Q: What chemical problem does this site pose for a binder?

A: The target, a two-component response regulator protein from Liberibacter, presents aromatic and aliphatic side chains alongside charged ones. A binder has to shield the greasy surface from water while accommodating the polar groups nearby. The structures and outcomes discussed here are all computed, not measured.

Q: The binder is a nanobody of 117 residues, numbered sequentially instead of by an antibody scheme.

Target sequence: MPRLLLIDPSNIIRKVGRKLFSDFGFIAFDFSNLYDARKFFIEEPLPDYIIIDESIEGVLEFIADVRKMPLGANVFIYYLLVEVDFEKMIAGAKAGANSFLLKPFNRETLKFAMKTIPQMQQL

Starting nanobody: EVQLVESGGGLVQPGRSLTLSCAASGFTFSLNTVGWYRQAPGKQRELVAAIYEGYTSYADSVKGRFTISRDNAKNSIYLQMNSLRPEDTALYYCAAISLVGGFSEYWGQGTQVTVSS

How do they meet?

A: The target's Phe86 is surrounded by the binder's Thr33, Tyr37, Leu47, Ala50, Ala95 and Ile97. The binder's CDR2 loop lies against target Val84, Met89, Phe100, Leu102 and Phe112, while CDR3 reaches target Ile90, Ala93 and Lys94. Each mutant is compared with the reference, the best design so far, beginning with this one.

Q: What happens with isoleucine 97 to leucine and glutamate 105 to lysine, both in the binder's CDR3?

A: The mutant scores far below the reference. Binder Ile97 normally contacts target Phe86, Ile90 and Phe100, and binder Glu105 forms a salt bridge with target Lys94. The mutant has no reliable placement. Altered branching or repulsion between lysines could be responsible, but the two cannot be separated here.

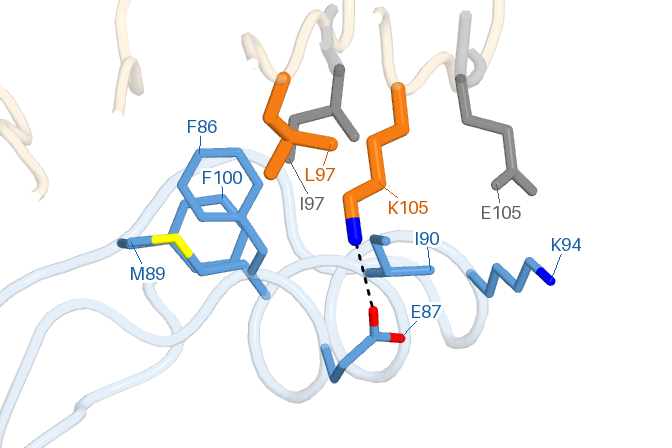
Isoleucine 97 to leucine and glutamate 105 to lysine, with old side chains gray, new ones orange and target residues, including Phe86, Ile90 and Lys94, blue. Here and below, any dashes link polar atoms that lie close in one sampled model; the text counts only contacts that most of the models share.

Q: And glycine 101 to arginine, in the same loop?

A: It ranks worse. Neither residue holds a lasting contact with the target, but binder Asn32 loses touch with target Phe100. The cost may be indirect, through the shape of the loop.

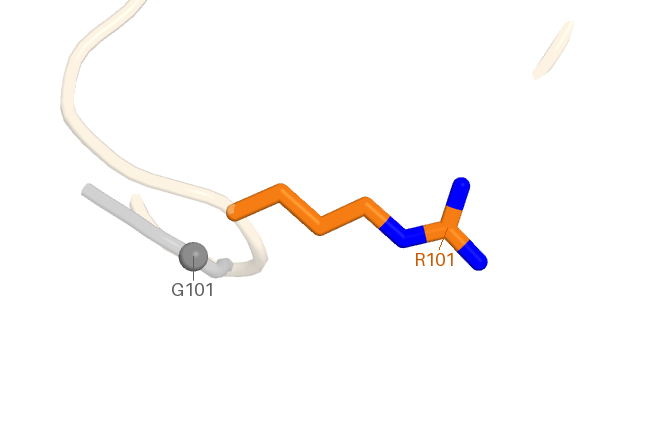
Glycine 101 to arginine, with no target residue near enough to draw.

Q: What about valine 34 to leucine in CDR1, with threonine 56 to leucine in CDR2?

A: That is a large predicted loss. The original residues only graze the target, at Phe86 and Val84 respectively, yet the mutant cannot be placed with confidence. Such light contacts do not explain the result, and neither change can be singled out.

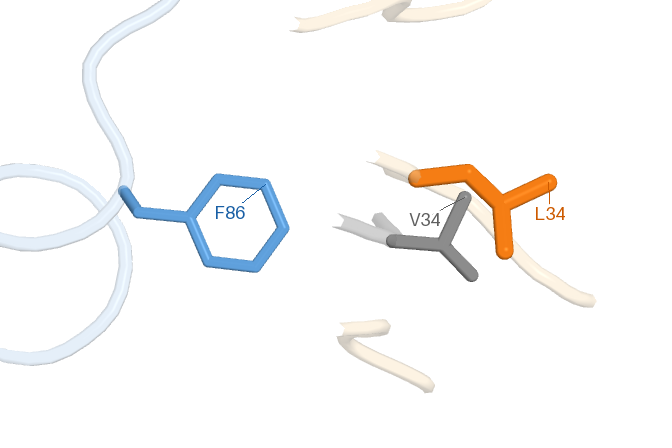
Valine 34 to leucine beside target Phe86.

Q: How does phenylalanine 103 to tyrosine, in CDR3, fare?

A: It ranks better and becomes the reference. Tyrosine lies against target Ile90, Ala93 and Lys94, just as phenylalanine does. Its hydroxyl may suit a spot where hydrophobic surface meets a charged side chain, though no new hydrogen bond from it is evident.

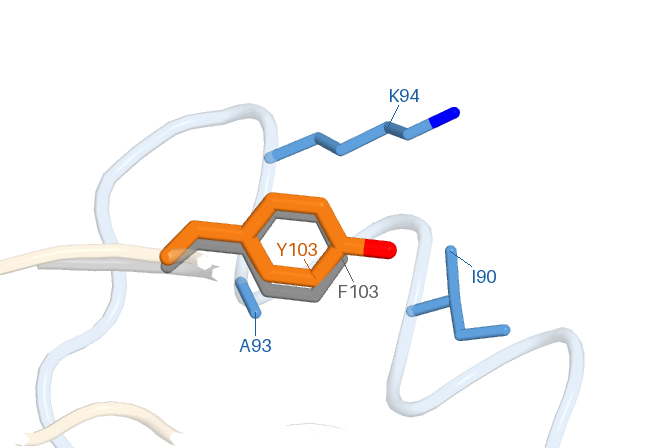
Phenylalanine 103 to tyrosine with target Ile90, Ala93 and Lys94.

Q: With Tyr103 in the binder, what does valine 100 to glycine do in CDR3?

A: It brings a predicted gain, so the reference now carries both changes. Neither valine nor glycine steadily touches the target. However, binder Leu99 picks up target Ala93, while binder Asn32 leaves target Phe100 and binder Tyr103 leaves target Ile90. Glycine's backbone freedom may let the loop settle differently.

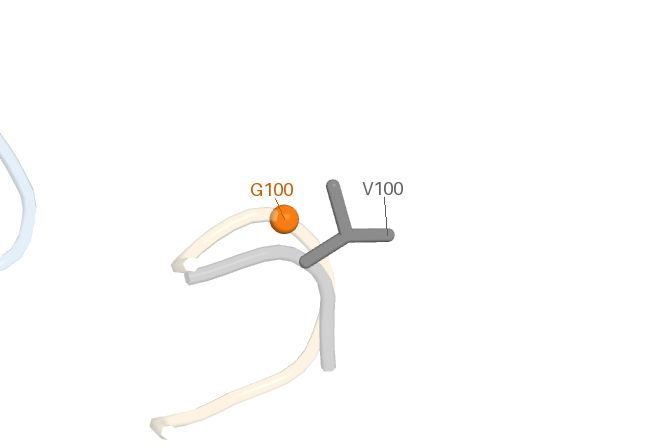
Valine 100 to glycine, with no target residue within drawing range.

Q: What about isoleucine 97 to tyrosine?

A: The change is predicted to be strongly deleterious. Isoleucine fits among target Phe86, Ile90 and Phe100, whereas tyrosine yields no dependable binding arrangement. A larger, polar-tipped ring is plausibly hard to accommodate in that hydrophobic space.

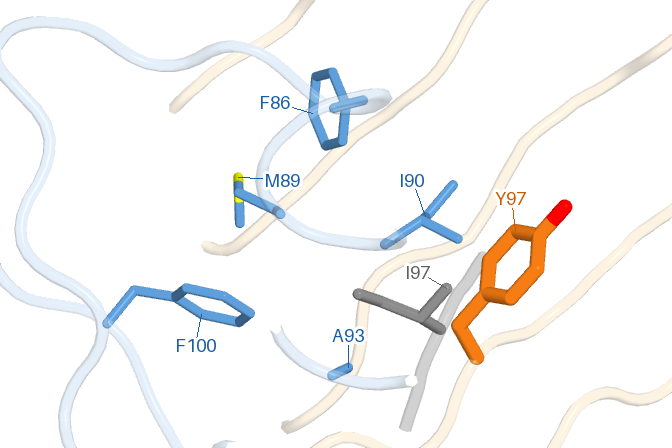
Isoleucine 97 to tyrosine among target Phe86, Met89, Ile90, Ala93 and Phe100.

Q: And tyrosine 103 to histidine?

A: It ranks far worse. Tyrosine rests on target Ala93 and Lys94, but histidine keeps no steady contact. Binder Tyr37 also loses a hydrogen bond that it makes to target Glu87 in the reference, and binder Ile97 trades target Phe100 for Met89. The smaller, more polar ring may cover this helix poorly.

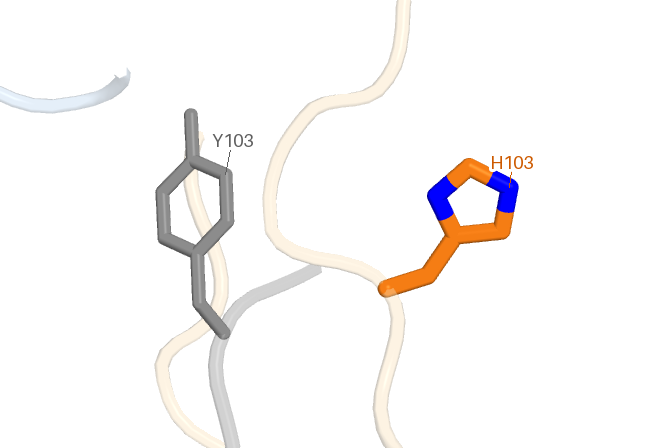
Tyrosine 103 to histidine, with the old binder laid onto the new pose and no target residue close enough to draw.

Q: What does glutamate 105 to glutamine do?

A: This mutant underperforms in silico by a wide margin. Glutamine is similar in size but lacks the charge for the salt bridge to target Lys94, and the complex becomes uncertain. That suggests the charge matters when a polar side chain sits here.

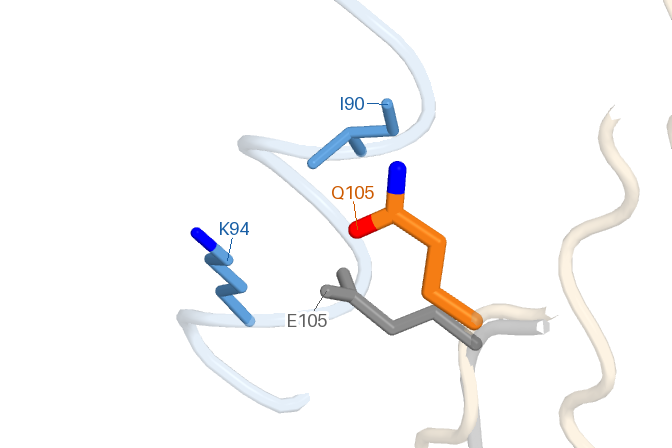
Glutamate 105 to glutamine near target Ile90 and Lys94.

Q: And the same exchange in CDR2, glutamate 53 to glutamine?

A: It also scores far below the reference. Both side chains lean on target Phe112. Elsewhere, binder Tyr103 regains target Ile90 and binder Ile97 loses target Phe100. These shifts do not readily explain so large a drop, though longer-range electrostatics might contribute.

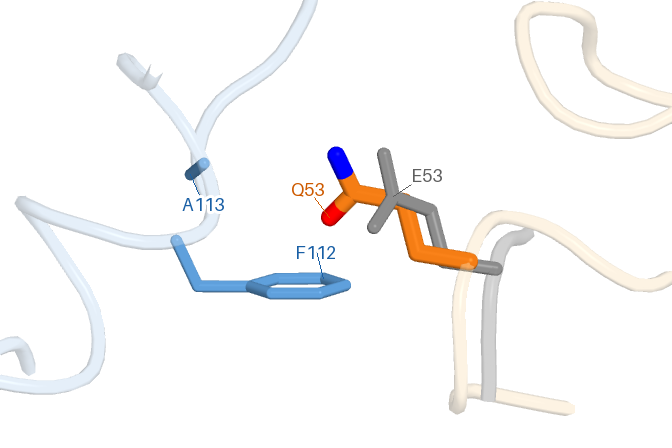
Glutamate 53 to glutamine beside target Phe112 and Ala113.

Q: How about valine 34 to threonine?

A: The predicted loss is large. Valine only brushes target Phe86, yet its similarly shaped, polar replacement leaves no trustworthy model of the complex. This position may help support the nanobody's own structure, since its target contact explains little.

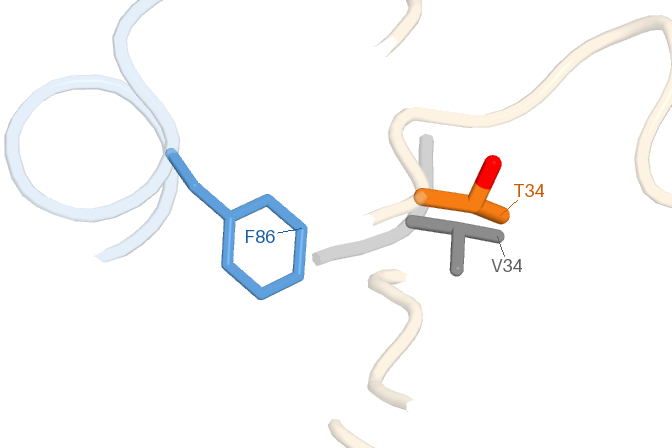
Valine 34 to threonine near target Phe86.

Q: What comes of tyrosine 52 to isoleucine together with threonine 56 to lysine, in CDR2?

A: The pair ranks far worse. Binder Tyr52 nestles against target Val84, Met89 and Phe100 and hydrogen-bonds to the backbone of that phenylalanine, while binder Thr56 hardly reaches target Val84. The mutant's placement is unresolved. Position 52 has more contact to lose, but this pair alone cannot assign the blame.

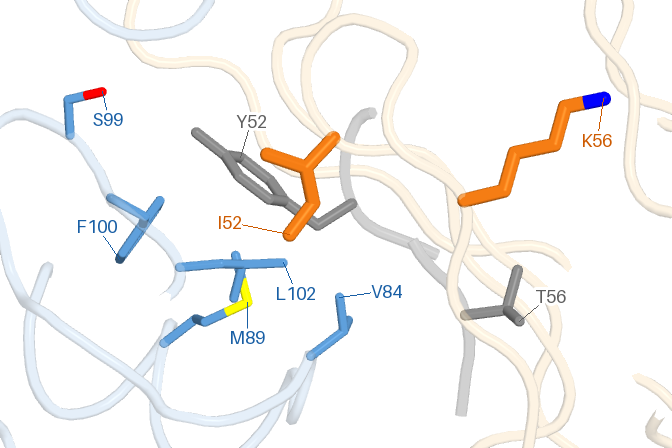
Tyrosine 52 to isoleucine and threonine 56 to lysine, with target residues including Val84, Met89 and Phe100.

Q: And tyrosine 52 to arginine?

A: Arginine is predicted to be highly deleterious, and no convincing pose emerges. It puts a flexible, charged chain where a ring meets target Val84, Met89 and Phe100, probably a poor match for those nonpolar neighbours.

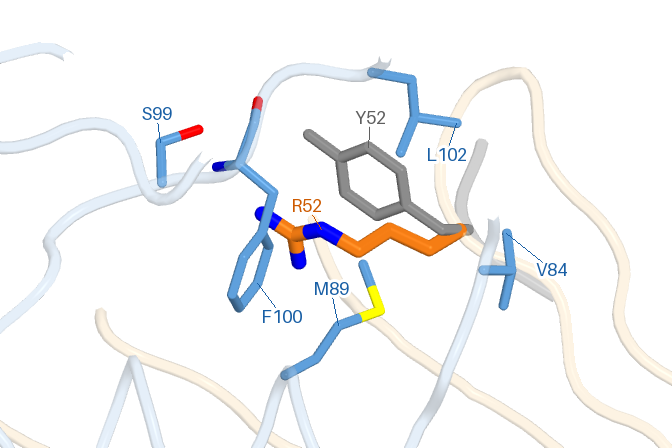
Tyrosine 52 to arginine, laid onto the earlier design's pose, near target Val84, Met89, Phe100 and Leu102.

Q: What if the binder's original residue returns, with tyrosine 103 to phenylalanine?

A: The reversal scores far below the reference. Phenylalanine keeps target Ala93 and Lys94 and adds Ile90. Yet binder Tyr37 loses its hydrogen bond to target Glu87, binder Ala50 leaves target Phe86, and binder Ile97 leaves target Phe100. Tyrosine seems to favor a better seating of the whole nanobody, even with less local contact.

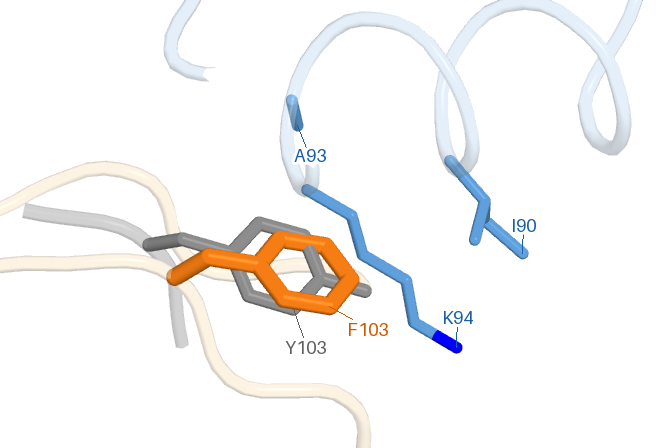
Tyrosine 103 to phenylalanine with target Ile90, Ala93 and Lys94.

Q: How does valine 34 to tyrosine compare?

A: It ranks worse than the reference. Like valine, tyrosine just skims target Phe86, while contact with target Met89 passes from binder Thr33 to binder Ile97. The bulky ring costs less than threonine does, so size alone cannot explain the preference for valine.

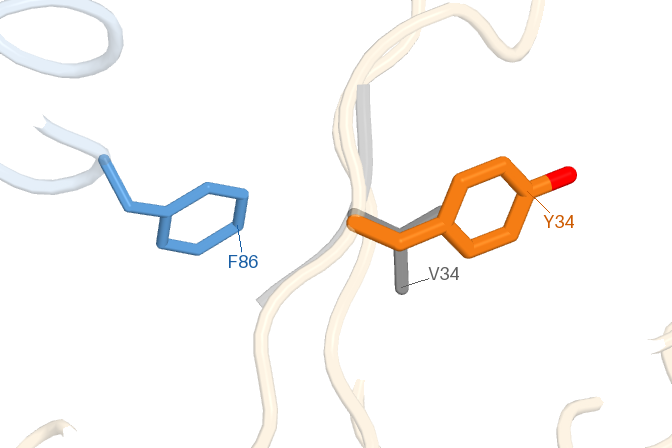
Valine 34 to tyrosine beside target Phe86.

Q: What about leucine 99 to alanine, in CDR3?

A: A large predicted loss follows. Leucine spans target Ala93, Asn98 and Phe100, of which alanine reaches only Asn98. Binder Ile97 gains target Met89, but that apparently does not make up for the hydrophobic coverage removed.

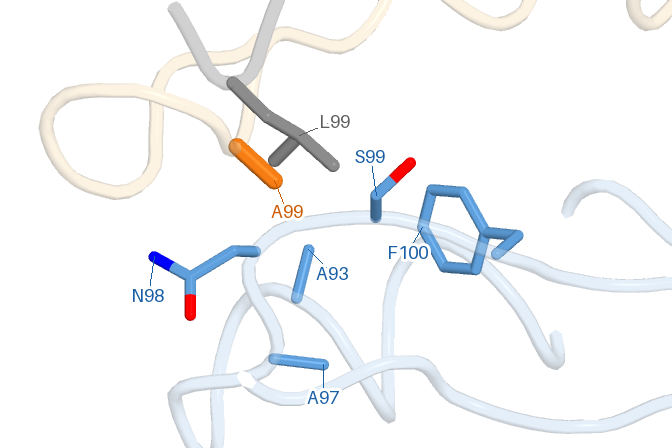
Leucine 99 to alanine, with target residues including Ala93, Asn98 and Phe100.

Q: And alanine 95 to tyrosine, at the base of CDR3?

A: It underperforms heavily in silico. Alanine sits against target Phe86, whereas tyrosine meets target Ile90 instead, and binder Thr33 loses target Met89. The small side chain probably leaves room for the target's phenylalanine ring.

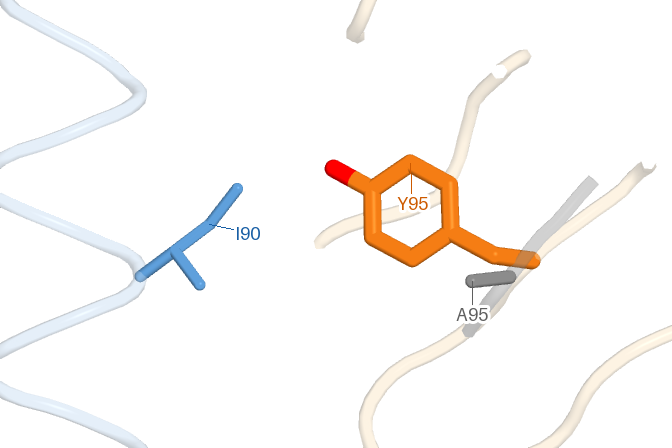
Alanine 95 to tyrosine near target Ile90, with the old binder laid onto the new pose.

Q: What does tyrosine 52 to isoleucine do by itself?

A: It ranks far worse, so this change suffices for a loss without the lysine at binder position 56. Tyrosine's packing on target Val84, Met89 and Phe100, and its backbone hydrogen bond, give way to an ill-defined complex. Hydrophobicity alone appears insufficient here.

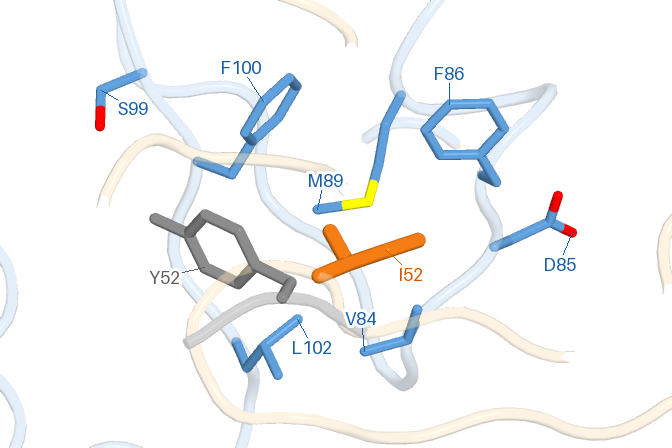
Tyrosine 52 to isoleucine, laid onto the earlier design's pose, with target residues including Val84, Met89 and Phe100.

Q: And tyrosine 52 to phenylalanine with glutamate 105 to leucine?

A: This mutant outperforms the reference in silico, and both changes are kept. Binder Phe52 stays on target Met89 and Phe100, giving up target Val84 and the backbone hydrogen bond. Binder Leu105 contacts target Ile90 in place of the salt bridge to target Lys94. Meanwhile, binder Ile97 exchanges target Phe100 for Met89, which binder Thr33 releases.

Neither change can take the credit alone. Still, the ring at 52 seems more important than its hydroxyl, and leucine at 105 may compensate for the missing charge through hydrophobic packing in a way glutamine cannot.

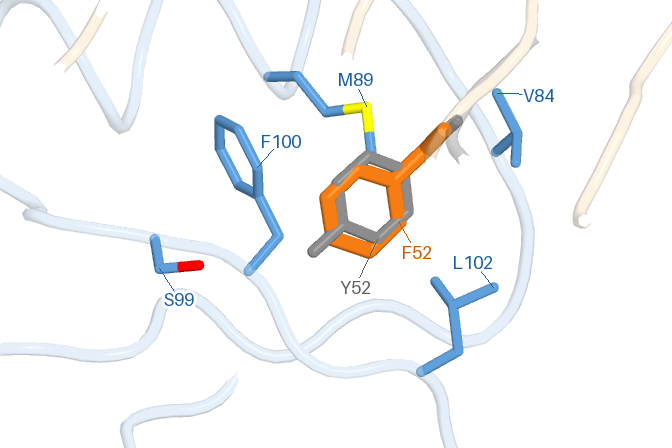
Tyrosine 52 to phenylalanine with target Val84, Met89, Ser99, Phe100 and Leu102.

Q: Which design is best overall?

A: That latest reference, which combines tyrosine 52 to phenylalanine, valine 100 to glycine, phenylalanine 103 to tyrosine and glutamate 105 to leucine. It ranks far better than the start, and its interface is predicted with confidence.

Final sequence: EVQLVESGGGLVQPGRSLTLSCAASGFTFSLNTVGWYRQAPGKQRELVAAIFEGYTSYADSVKGRFTISRDNAKNSIYLQMNSLRPEDTALYYCAAISLGGGYSLYWGQGTQVTVSS

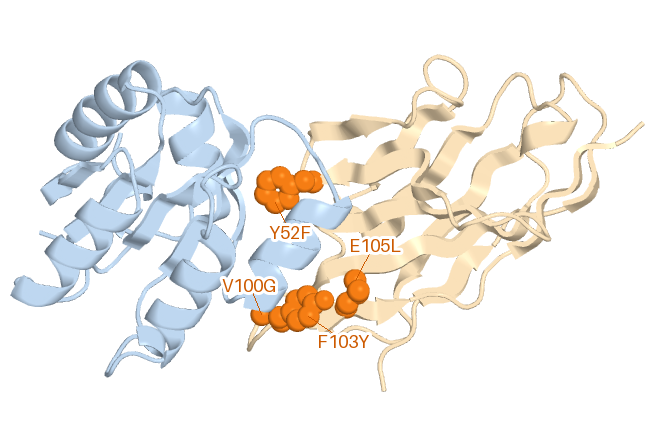
The whole final complex, with the target pale blue, the binder pale orange and the side chains that differ from the start as orange spheres.

Q: So what does this target want from a binder?

A: The predictions favor a close, mostly hydrophobic fit. Target Phe86 is enclosed by binder Thr33, Tyr37, Leu47, Ala50, Ala95 and Ile97. They also favor an aromatic ring at binder position 52 against target Met89 and Phe100, leucine at 99 across target Ala93, Asn98 and Phe100, and tyrosine at 103 on target Ala93 and Lys94. Glycine is preferred to valine at binder position 100, despite having no steady contact.

Among polar groups, the best design keeps hydrogen bonds from binder Tyr37 to target Glu87 and from binder Ser57 to the backbone of target Val84, along with binder Glu53 beside target Phe112. Binder position 105 can offer glutamate to target Lys94 or, at least alongside binder Phe52, leucine to target Ile90.

In the binder, the predictions argue against bulky tyrosine at 95 or 97, shortening Leu99, removing the ring at 52, histidine or phenylalanine at 103, and glutamine at 53 or 105. They also favor leaving the binder's Val34 and Gly101 alone, since a position with little target contact is not necessarily free to change.